Engineer: The target is the serine/threonine-protein kinase PknD from Xanthomonas, possibly just one domain of it.
Target sequence: MFPDRYQILGHKLDGGMGSVHLCYDQTLERKVAIKVIHNPKNERRIIDEVDALLKLRSKHVVQVYDIIRVGKGKGIVQEYVEGSDLWDTPDCTLSSGELCKQLWQIASGIEDIHKAGVIHRDIKPNNIKNDLEGVIKIFDFGLARDEGMSASTMGFVGTFGFAAPELFDDNPKFTTAVDVYGFGATAFHLIAGSLPKHMQKPTRPVDLPANSLDEFKCGLPDSALRVIESCLAVEVNARPTMTQVRETLAKDLLRNRHRALLVHKGEASYLHNERRAVRANWDGVGSITIRYDGLVFFAGEVEGDVYINYAPAVKGQELPGSCVIALGAPTRGSTRMFLTFDVSHPEVIV
Starting binder sequence: MKVKVKFLENNELEKTVEVDVDAKDVDELLKKAAKAAKDIMEKEGVDVDKYDVLLLIKDDEENGSYPIYMDIDTFLALLDLAKELQ

Co-folded model of the target and the binder:
């Protein structure tokens, strides 16, 4: 028996093993989904994990609102997400920027889950929705999943390749790296429209050939493609964290939008997309040209005695986001030419 | 068809049970494997009500296997549905 607060709006949302009900919250005047858990013997473990999720605030994770009593069992009250999952309706019309933004949202949601101390355990396109406003929502944390629907046709048709290699081992262990692998496979699916053929089989995955994503010409920068491929490394320790993935994607989303400031004795020189190079020079001592390629600021040309944060500058070196540049050897002391270099970062806006 | 049913506590393996069941499709396979695994665990005095489950389904045509993860609620729901096969 549901509490009076929640009015059931229709039939069950599932066609299988779970009990998920579309309900109207009469107090807050909104739709919610309520998953009924019928086995009270193990509700303490469920409550511990749900307590972590109740505290989680993420734009990209289905919000858990409450745990309620339903007859002898429990109900998990959660956000109802309208929209389509990413498996059956890949949007092949996305620009590279929109694709990168979609991937960034997924990575951000998984990062938030991991920071809450939770492992999702089943990251795949079927568990990710694009809501009606185009916002990514990760759902189905094993607590709210309708496994009847997942275990039937979708479990075997076109969903191979999302399970991390270590889950095939005799003594499997779940870590956050399992979700990183699932992200990599999801991203590959979204980029390529399918997984590699060897991953479409029920066999332990192997490492991809280097640069496997390059053939799809999706318009993502090399750094984004390489970090996605590293998520699919067979070796757990070779996979990045979701924080590293999100930061790499954020950098690419800000392509051509970075600005930097080079200051010498109160006089400023600016770098940005319309002024991609600035030279600092001390005749006969040293010079550096700082260049912006749309993604990073780097030392384009370096001549003579040039130092960045106490180390000799190297041609091609990426500059730190805040650093001091010195023209002149350290033996010149305070007579050297000192410049400050600072990058300003716009924010990724969903 | 052979299925390894791995019972996990706190994200780590506690016990593996292998079952051999005959099924026409995936839904029937999962139901039969879950019930057979539960019966074996009960004979050994182990309550299955506290484990997540990883089922490895062997595919003889591809000479491989595929892991299917189920949290405890999903596994118990599968067991309830499996009672309808009796």
């Amino acid at each position: 028996m549901f509490p009076d607060r929640y009015q059931i709006l229709g039939h069950k949302l599932d066609g299988g093993m779970g009990s998920v009900h579309l309900c109207y919250d009469q107090t807050l005047e909104r739709k919610v989904a309520i998953k009924v858990i019928h086995n009270p013997k193990n509700e303490r473990r469920i409550i511990d994990e749900v307590d972590a999720l109740l505290k989680l605030r993420s734009k990209h994770v289905v919000q858990v609102y409450d745990i309620i009593r339903v007859g002898k069992g429990k109900g998990i009250v959660q956000e109802y997400v309208e929209g389509s999952d990413l498996w059956d309706t890949p949007d092949c019309t996305l620009s590279s920027g929109e694709l990168c933004k979609q991937l960034w949202q997924i990575a951000s949601g998984i990062e938030d889950i991991h920071k809450a101390g939770v492992i999702h355990r089943d990251i795949k396109p079927n568990n990710i929705k694009n809501d009606l406003e185009g916002v990514i929502k990760i759902f189905d944390f094993g607590l709210a999943r309708d496994e009847g629907m997942s275990a039937s046709t979708m479990g075997f048709v076109g969903t191979f390749g999302f399970a991390a290699p270590e889950l095939f081992d005799d003594n499997p262990k779940f870590t956050t790296a399992v979700d990183v692998y699932g992200f990599g496979a999801t991203a590959f699916h979204l980029i390529a429209g399918s997984l590699p053929k060897h991953m479409q089989k029920p066999t332990r995955p192997v490492d991809l050939p280097a640069n496997s994503l390059d053939e799809f010409k999706c318009g993502l920068p090399d750094s984004a493609l390489r970090v996605i491929e590293s998520c699919l490394a067979v070796e757990v320790n070779a996979r990045p964290t979701m924080t590293q993935v999100r930061e790499t994607l954020a950098k690419d989303l800000l392509r051509n939008r970075h600005r930097a400031l080079l200051v010498h004795k109160g006089e400023a020189s600016y770098l940005h997309n319309e002024r991609r190079a600035v030279r600092a020079n001390w005749d006969g001592v040293g010079s550096i040209t700082i260049r912006y390629d749309g993604l990073v600021f780097f030392a384009g040309e370096v001549e003579g005695d040039v130092y960045i944060n106490y180390a000799p500058a190297v041609k091609g070196q990426e500059l730190p986001g805040s650093c001091v540049i010195a023209l002149g050897a350290p033996t010149r002391g305070s007579t050297r030419m000192f410049l400050t270099f600072d990058v300003s970062h716009p924010e990724v806006i969903v | 068809m052979k299925v390894k049913v791995k019972f996990l506590e706190n994200n780590e393996l506690e016990k593996t049970v292998e079952v051999d069941v005959d099924a026409k499709d995936v839904d029937e396979l999962l139901k039969k494997a879950a019930k057979a695994a539960k019966d074996i665990m009960e004979k050994e005095g182990v309550d299955v009500d506290k484990y997540d489950v990883l089922l490895l389904i062997k595919d003889d045509e591809e000479n491989g296997s595929y892991p299917i993860y189920m949290d405890i609620d999903t596994f118990l729901a599968l067991l309830d549905l499996a009672k309808e096969l009796q």
Structures and binding alike come from a structure prediction model here; no assay has measured any of it.

Engineer: The first variant is I to S at position 72 of the binder. I72 sits on helix 2 and packs against the target's N42. Will this change let the binder engage the target more strongly?

Analyst: Yes, more strongly, according to the predictions. S72 hydrogen-bonds to the target's N42 and R45. A likely reason is that a small hydroxyl side chain suits these polar neighbors better than a greasy one does. The running best now carries S72.

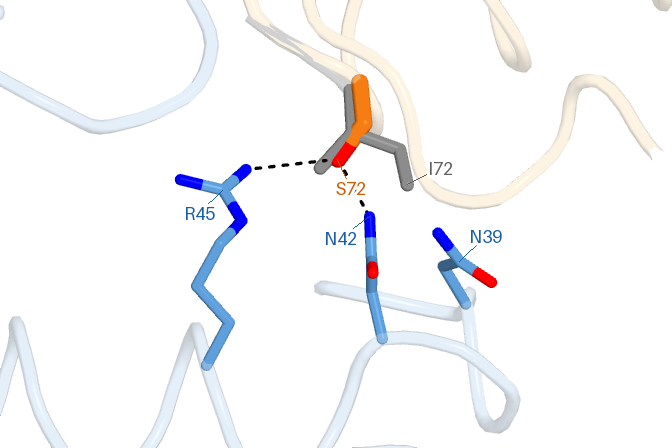
Close-up of I72S with the target's N39, N42 and R45; the old side chain is gray, the new one orange and the target's residues blue. Here and below, any dashes link polar atoms that lie close in one sampled model; the text goes by what most predictions agree on, which may be fewer bonds.

Engineer: Next, suppose I introduce Y to I at position 66, on strand 4. Y66 packs against the target's F160, A163, F168 and P202, and its side chain hydrogen-bonds to the backbone of T159 and G161. What happens to binding?

Analyst: Binding is predicted to decrease. I66 still packs against F160 and P202, but the contacts with A163 and F168 go, and so do the hydrogen bonds. Next door, the binder's P67 loses its contact with the target's L167. Isoleucine is greasy enough for this patch, but it has no ring and no polar group, which probably explains the loss. The running best keeps Y66.

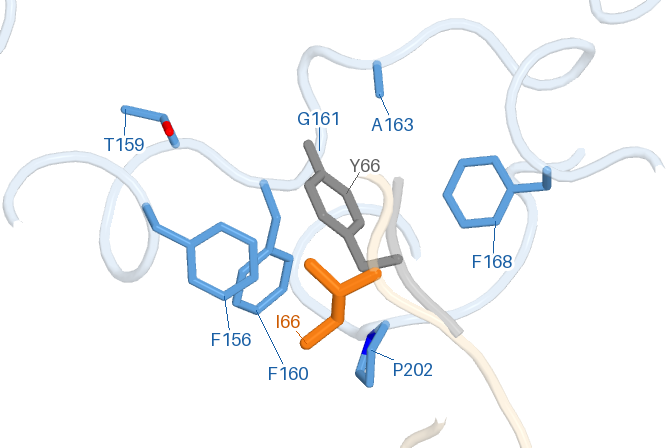
Close-up of Y66I with the target's F156, T159, F160, G161, A163, F168 and P202.

Engineer: Now a double variant: P to E at position 67 and T to R at position 74. P67, on strand 4, packs against the target's A163, L167 and F168. T74, on helix 2, packs against M149. Is the pair predicted to strengthen or weaken binding to the target?

Analyst: Predicted to weaken it, and by a lot. The model can't settle on a placement for this variant, so there are no new contacts to trust. A charged glutamate is a poor match for the apolar surface under P67, which may contribute, but the pair doesn't show how much each change costs. Both are dropped.

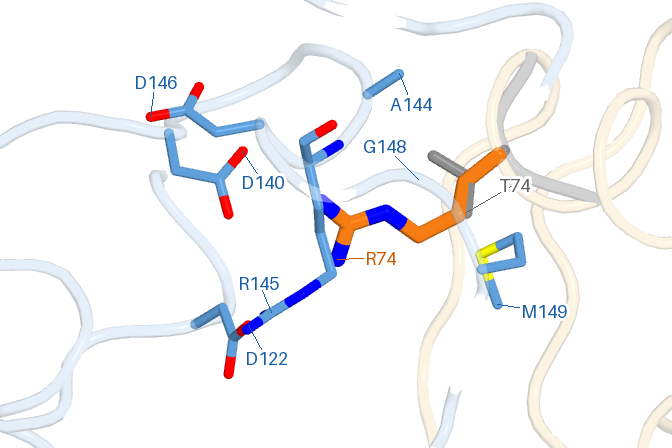
Close-up of T74R, with the variant laid onto the earlier design's pose, beside the target's D122, D140, A144, R145, D146, G148 and M149.

Engineer: Another pair: D to S at position 52 and E to I at position 62. D52, on strand 3, forms a salt bridge with the target's R45. E62, in a loop, packs against P202. Is this binder improved by the two changes?

Analyst: It appears not; predicted binding worsens sharply. Again the modelled complex is too uncertain to read contacts from. Serine carries no charge, so it can't replace the salt bridge to R45, and that is a plausible part of the loss. The share due to E62I stays unknown. The running best keeps D52 and E62.

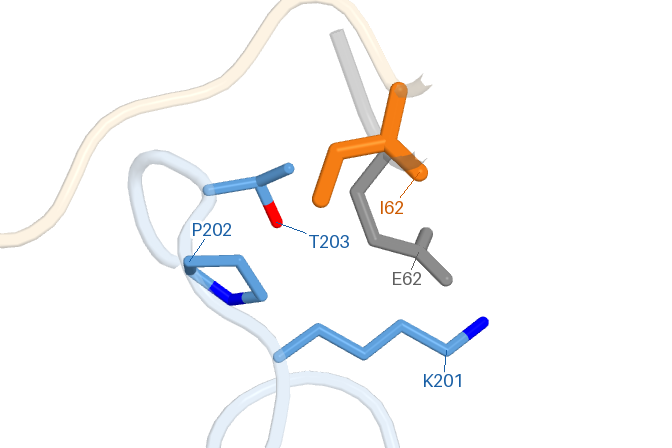
Close-up of E62I with the target's K201, P202 and T203.

Engineer: Two neighbors on strand 4 come next: G to Y at position 64 and S to K at position 65. G64 only grazes the target's P202 and T203. S65 pairs with P202 through a hydrogen bond between the two backbones. Do these changes weaken or strengthen binding to the target?

Analyst: They weaken it, in the model's estimate. Y64 makes only a glancing contact with the target's F168. K65 packs against P202 and T203, but the backbone pairing with P202 is gone. Elsewhere, the binder's K6 gains a contact with D170, while D59 and E62 lose theirs with P202. The lost pairing may be what hurts, though the two changes can't be separated. Neither is kept.

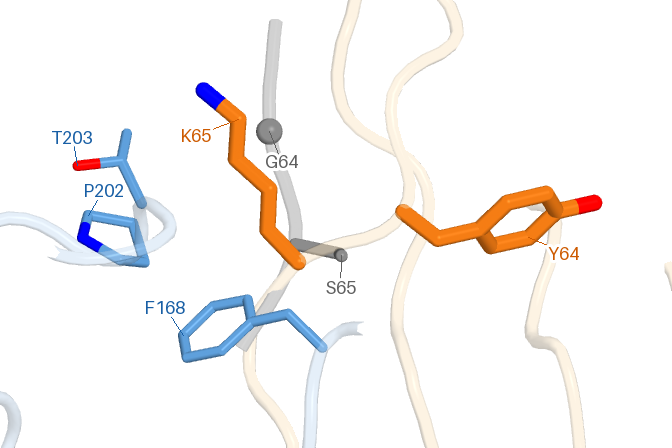
Close-up of S65K and G64Y with the target's F168, P202 and T203.

Engineer: Position 65 again, now S to R, together with T to V at position 74. S65 still has its backbone pairing with the target's P202, and T74 packs against M149. In what direction, if any, would this move binding to the target?

Analyst: Downward, and a long way, by prediction. No reliable arrangement of the complex emerges, so the fate of those two contacts is unknown. A large charged side chain at 65 may fit badly beside P202, but T74V could be just as responsible. The running best stays as it was.

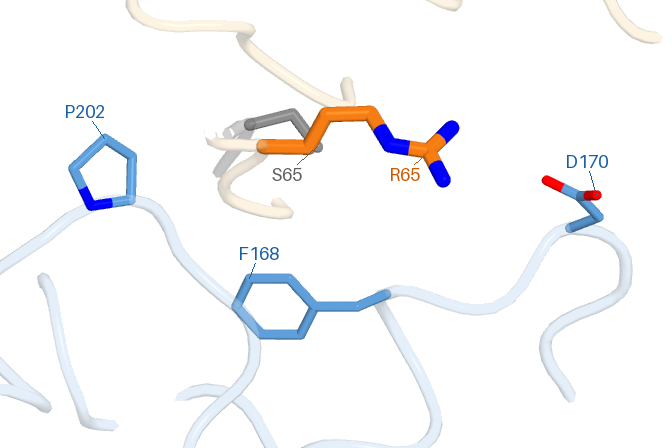
Close-up of S65R with the target's F168, D170 and P202.

Engineer: Consider L to H at position 54 with A to Y at position 77. L54, on strand 3, packs against the target's L167 and P172. A77, on helix 2, packs against M17. Will this pair let the binder engage the target more strongly?

Analyst: No, far less strongly, the predictions say. The model offers no dependable pose here either. Histidine is more polar than leucine and so less at home against L167 and P172, while tyrosine is much bulkier than alanine. Either could be the problem, and nothing here separates them. L54 and A77 remain.

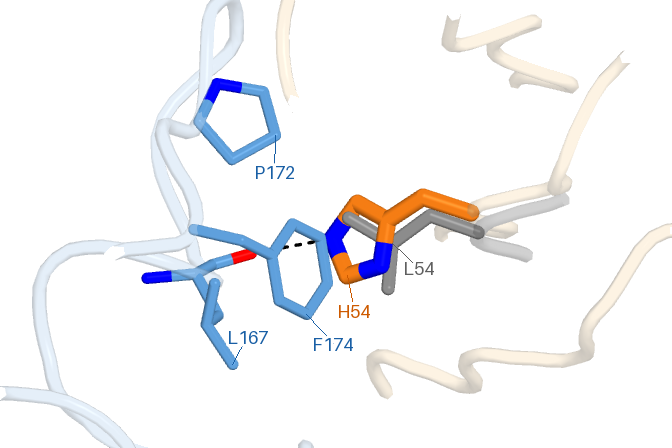
Close-up of L54H with the target's L167, P172 and F174.

Engineer: A single change now: D to W at position 80, on helix 2. D80 has no lasting contact with the target. If I introduce the tryptophan, what happens to binding?

Analyst: Binding is predicted to decrease. W80 finds no lasting contact with the target either, so the contacts don't explain the drop. The running best keeps D80.

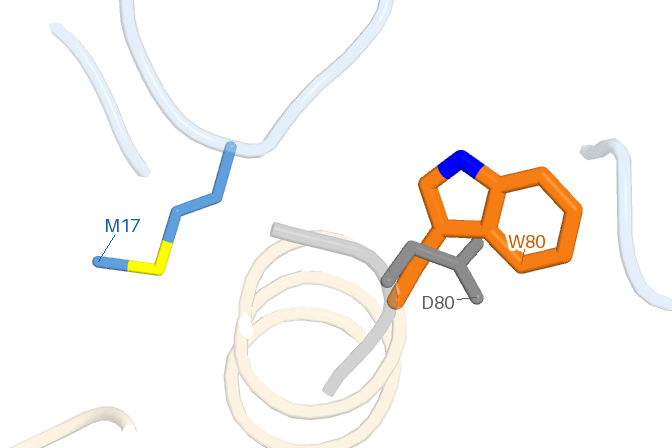
Close-up of D80W with the target's M17.

Engineer: Back to strand 4, with I to A at position 68. I68 packs against the target's F156. Is this variant predicted to strengthen or weaken binding to the target?

Analyst: Predicted to weaken it. A68 still reaches F156, but with a much smaller side chain. Nearby, the binder's Y66 loses its contact with A163, and P67 loses its contact with L167. The smaller apolar surface is the likely cause. I68 stays.

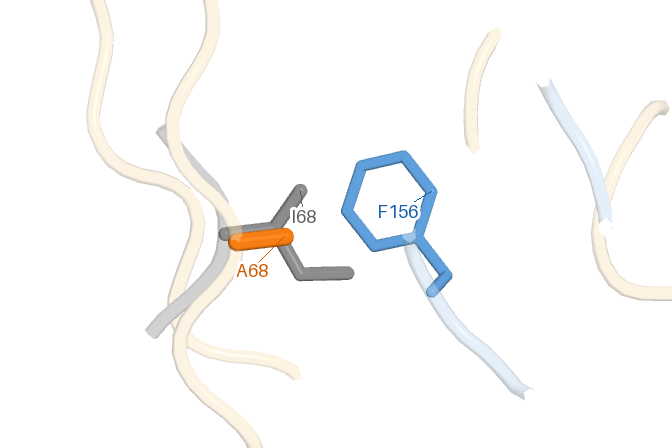
Close-up of I68A with the target's F156.

Engineer: Near the end of helix 2, L81 packs against the target's G16. Is this binder improved by L to K at position 81?

Analyst: It appears so, by prediction. K81 packs against M17 instead of G16. One contact simply replaces another, so the contacts say little about why. Perhaps a long, charged side chain tolerates a partly exposed edge better than leucine does. K81 joins S72 in the running best.

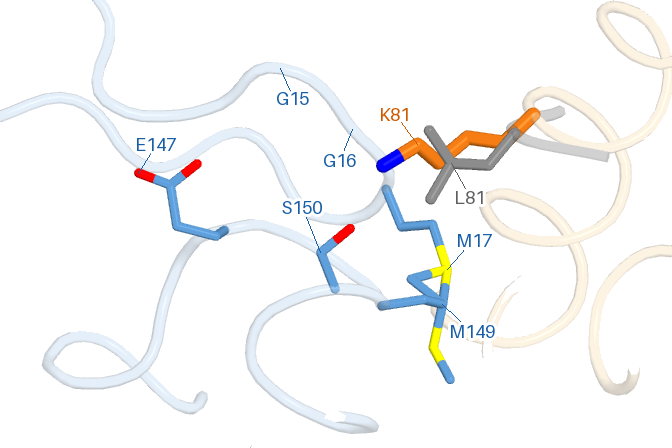
Close-up of L81K with the target's G15, G16, M17, E147, M149 and S150.

Engineer: On helix 1, D27 just brushes the target's M149 and S150. Does D to L at position 27 weaken or strengthen binding to the target?

Analyst: It weakens it, with a large predicted drop. L27 has no lasting contact with the target, although the binder's K81 gains a side-chain hydrogen bond to the backbone of G16. Losing so slight a contact doesn't account for a fall of this size. The running best keeps D27.

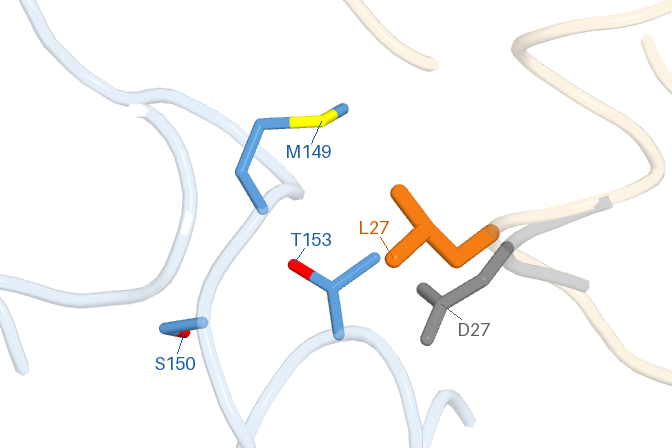
Close-up of D27L with the target's M149, S150 and T153.

Engineer: Another pair: K to M at position 31, on helix 1, and L to Y at position 76, on helix 2. K31 has no lasting contact with the target, and L76 packs against N39. In what direction, if any, would these changes move binding to the target?

Analyst: Upward, in the predictions. Y76 packs against H38, N39 and P40, while M31 still has no lasting contact. The backbone of the binder's D49 loses its hydrogen bond to N42. Tyrosine's larger aromatic surface probably helps over this loop, but with K31M alongside, it can't take sole credit. Both changes are carried forward.

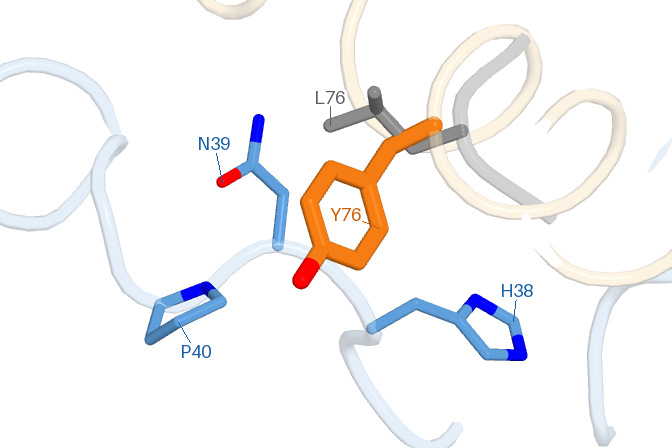
Close-up of L76Y with the target's H38, N39 and P40.

Engineer: Now K to R at position 4, on strand 1, with D to S at position 73, on helix 2. K4 scarcely meets the target's D170. D73 packs against I37 and H38, and its side chain hydrogen-bonds to H38 and to the backbone of H38 and N39. Will this variant engage the target more strongly?

Analyst: No, less strongly, as modelled. R4 does form a salt bridge with D170, but S73 keeps only a hydrogen bond to the backbone of H38. The binder's M70 also loses its contact with M149. The shorter serine probably gives up more than the arginine gains, though the pair leaves that unproven. The running best keeps K4 and D73.

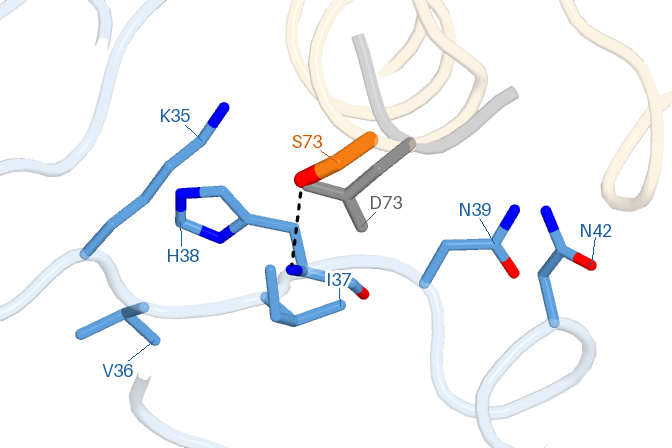
Close-up of D73S with the target's K35, V36, I37, H38, N39 and N42.

Engineer: Next come V to Q at position 26, on helix 1, and G to L at position 64, on strand 4. V26 packs against the target's F156, and G64 barely meets P202 and T203. If I introduce both, what happens to binding?

Analyst: Binding is predicted to increase. Q26 packs against V157 and hydrogen-bonds to its backbone, and L64 packs against F156 and P202. The binder's K6 gains a hydrogen bond to the backbone of D169, and L56 gains a contact with F168. The hydrogen bond from D49's backbone moves from N39 to N42, while D59 and E62 lose contact with P202. L64 probably helps by adding apolar surface where glycine has no side chain, but the pair shares the credit. Both enter the running best.

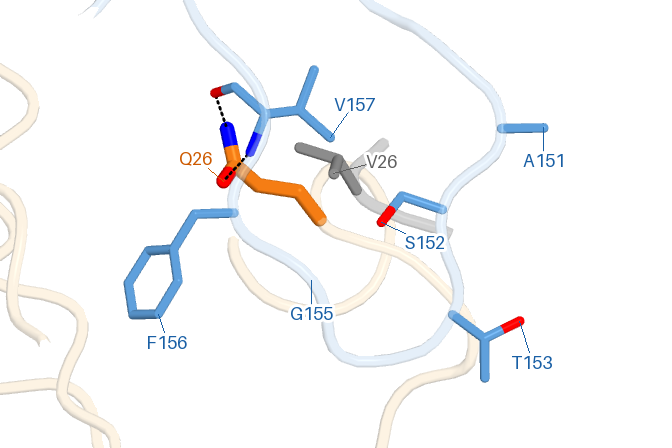
Close-up of V26Q with the target's A151, S152, T153, G155, F156 and V157.

Engineer: Position 73 again, this time D to N. D73 packs against the target's I37, H38 and I46, and hydrogen-bonds to H38 and to the backbone of H38 and N39. Is this variant predicted to strengthen or weaken binding to the target?

Analyst: Neither; predicted binding stays about the same. N73 hydrogen-bonds to the backbone of V36, H38 and N39 and still packs against I37 and H38. The backbone hydrogen bond from D49 shifts from N42 to N39, and the binder's D71 gains a salt bridge with K35. Asparagine is close to aspartate in size and also polar, which likely explains the even result. With no gain, D73 stays.

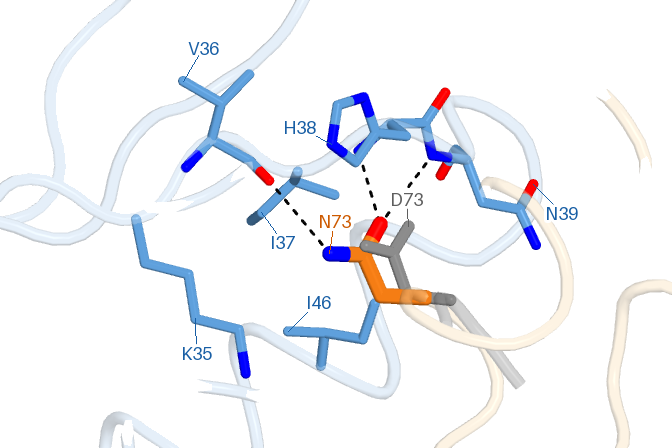
Close-up of D73N with the target's K35, V36, I37, H38, N39 and I46.

Engineer: Consider E to S at position 12, on strand 2, with I to E at position 57, on strand 3. E12 packs against the target's K173 and forms a salt bridge with it. I57 packs against F156. Is this binder improved by the pair?

Analyst: It appears not; predicted binding worsens greatly. The model doesn't commit to a pose, so new contacts can't be read. Serine can't supply E12's charge to K173, and glutamate puts a charge where I57 met an aromatic ring. Both are plausible costs, but they can't be told apart. E12 and I57 stay.

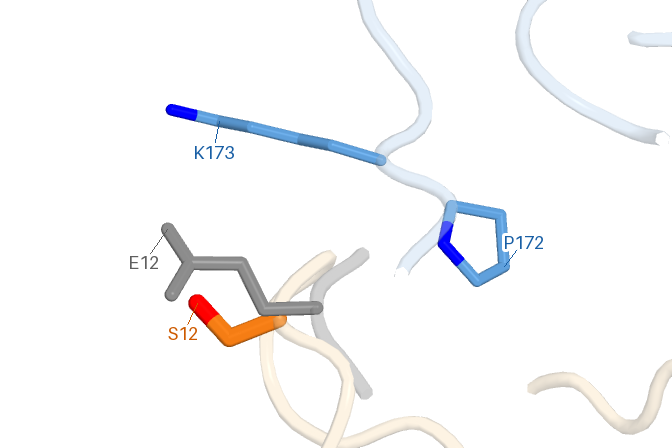
Close-up of E12S, with the variant laid onto the earlier design's pose, beside the target's P172 and K173.

Engineer: Which design is the overall best?

Analyst: The one carrying I72S, L81K, K31M, L76Y, V26Q and G64L. It is predicted to bind far better than the starting design, and its modelled interface is a confident one.
Final binder sequence: MKVKVKFLENNELEKTVEVDVDAKDQDELLMKAAKAAKDIMEKEGVDVDKYDVLLLIKDDEENLSYPIYMDSDTFYALLDKAKELQ

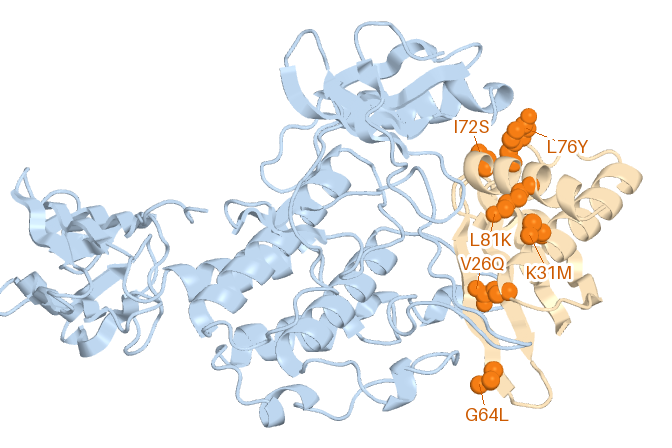
The whole final complex, with the target in pale blue, the binder in pale orange and the side chains that differ from the start as orange spheres.

Engineer: What does this target want from a binder?

Analyst: The predictions favor an apolar center with polar and charged contacts around it. On strand 4, position 66 wants tyrosine, which offers both a ring and a polar group to the loop from T159 to A163. Position 68 wants a side chain larger than alanine against F156. L54, L56, I57, L64 and P67 add apolar contacts with F156, L167, F168, P172 or P202.

Around that center, charges should oppose the target's. In the final model E12 meets K173, D49 meets K41, D52 meets R45, and K4 meets D170. On helix 2, serine at 72 suits N42 and R45, and position 73 wants aspartate or asparagine near H38. Tyrosine at 76 looks useful over H38 and N39, though it arrived together with K31M. Glutamine at 26 and leucine at 64 also share their credit.

As for what to avoid, leucine at 27 and tryptophan at 80 both hurt on their own, for reasons the contacts don't show. Lysine or arginine at 65, and arginine or valine at 74, appear only in losing pairs, so caution there is sensible but not proven. The same doubt covers glutamate at 57 or 67 and histidine at 54, although putting a polar or charged group against an apolar patch is a risk in general.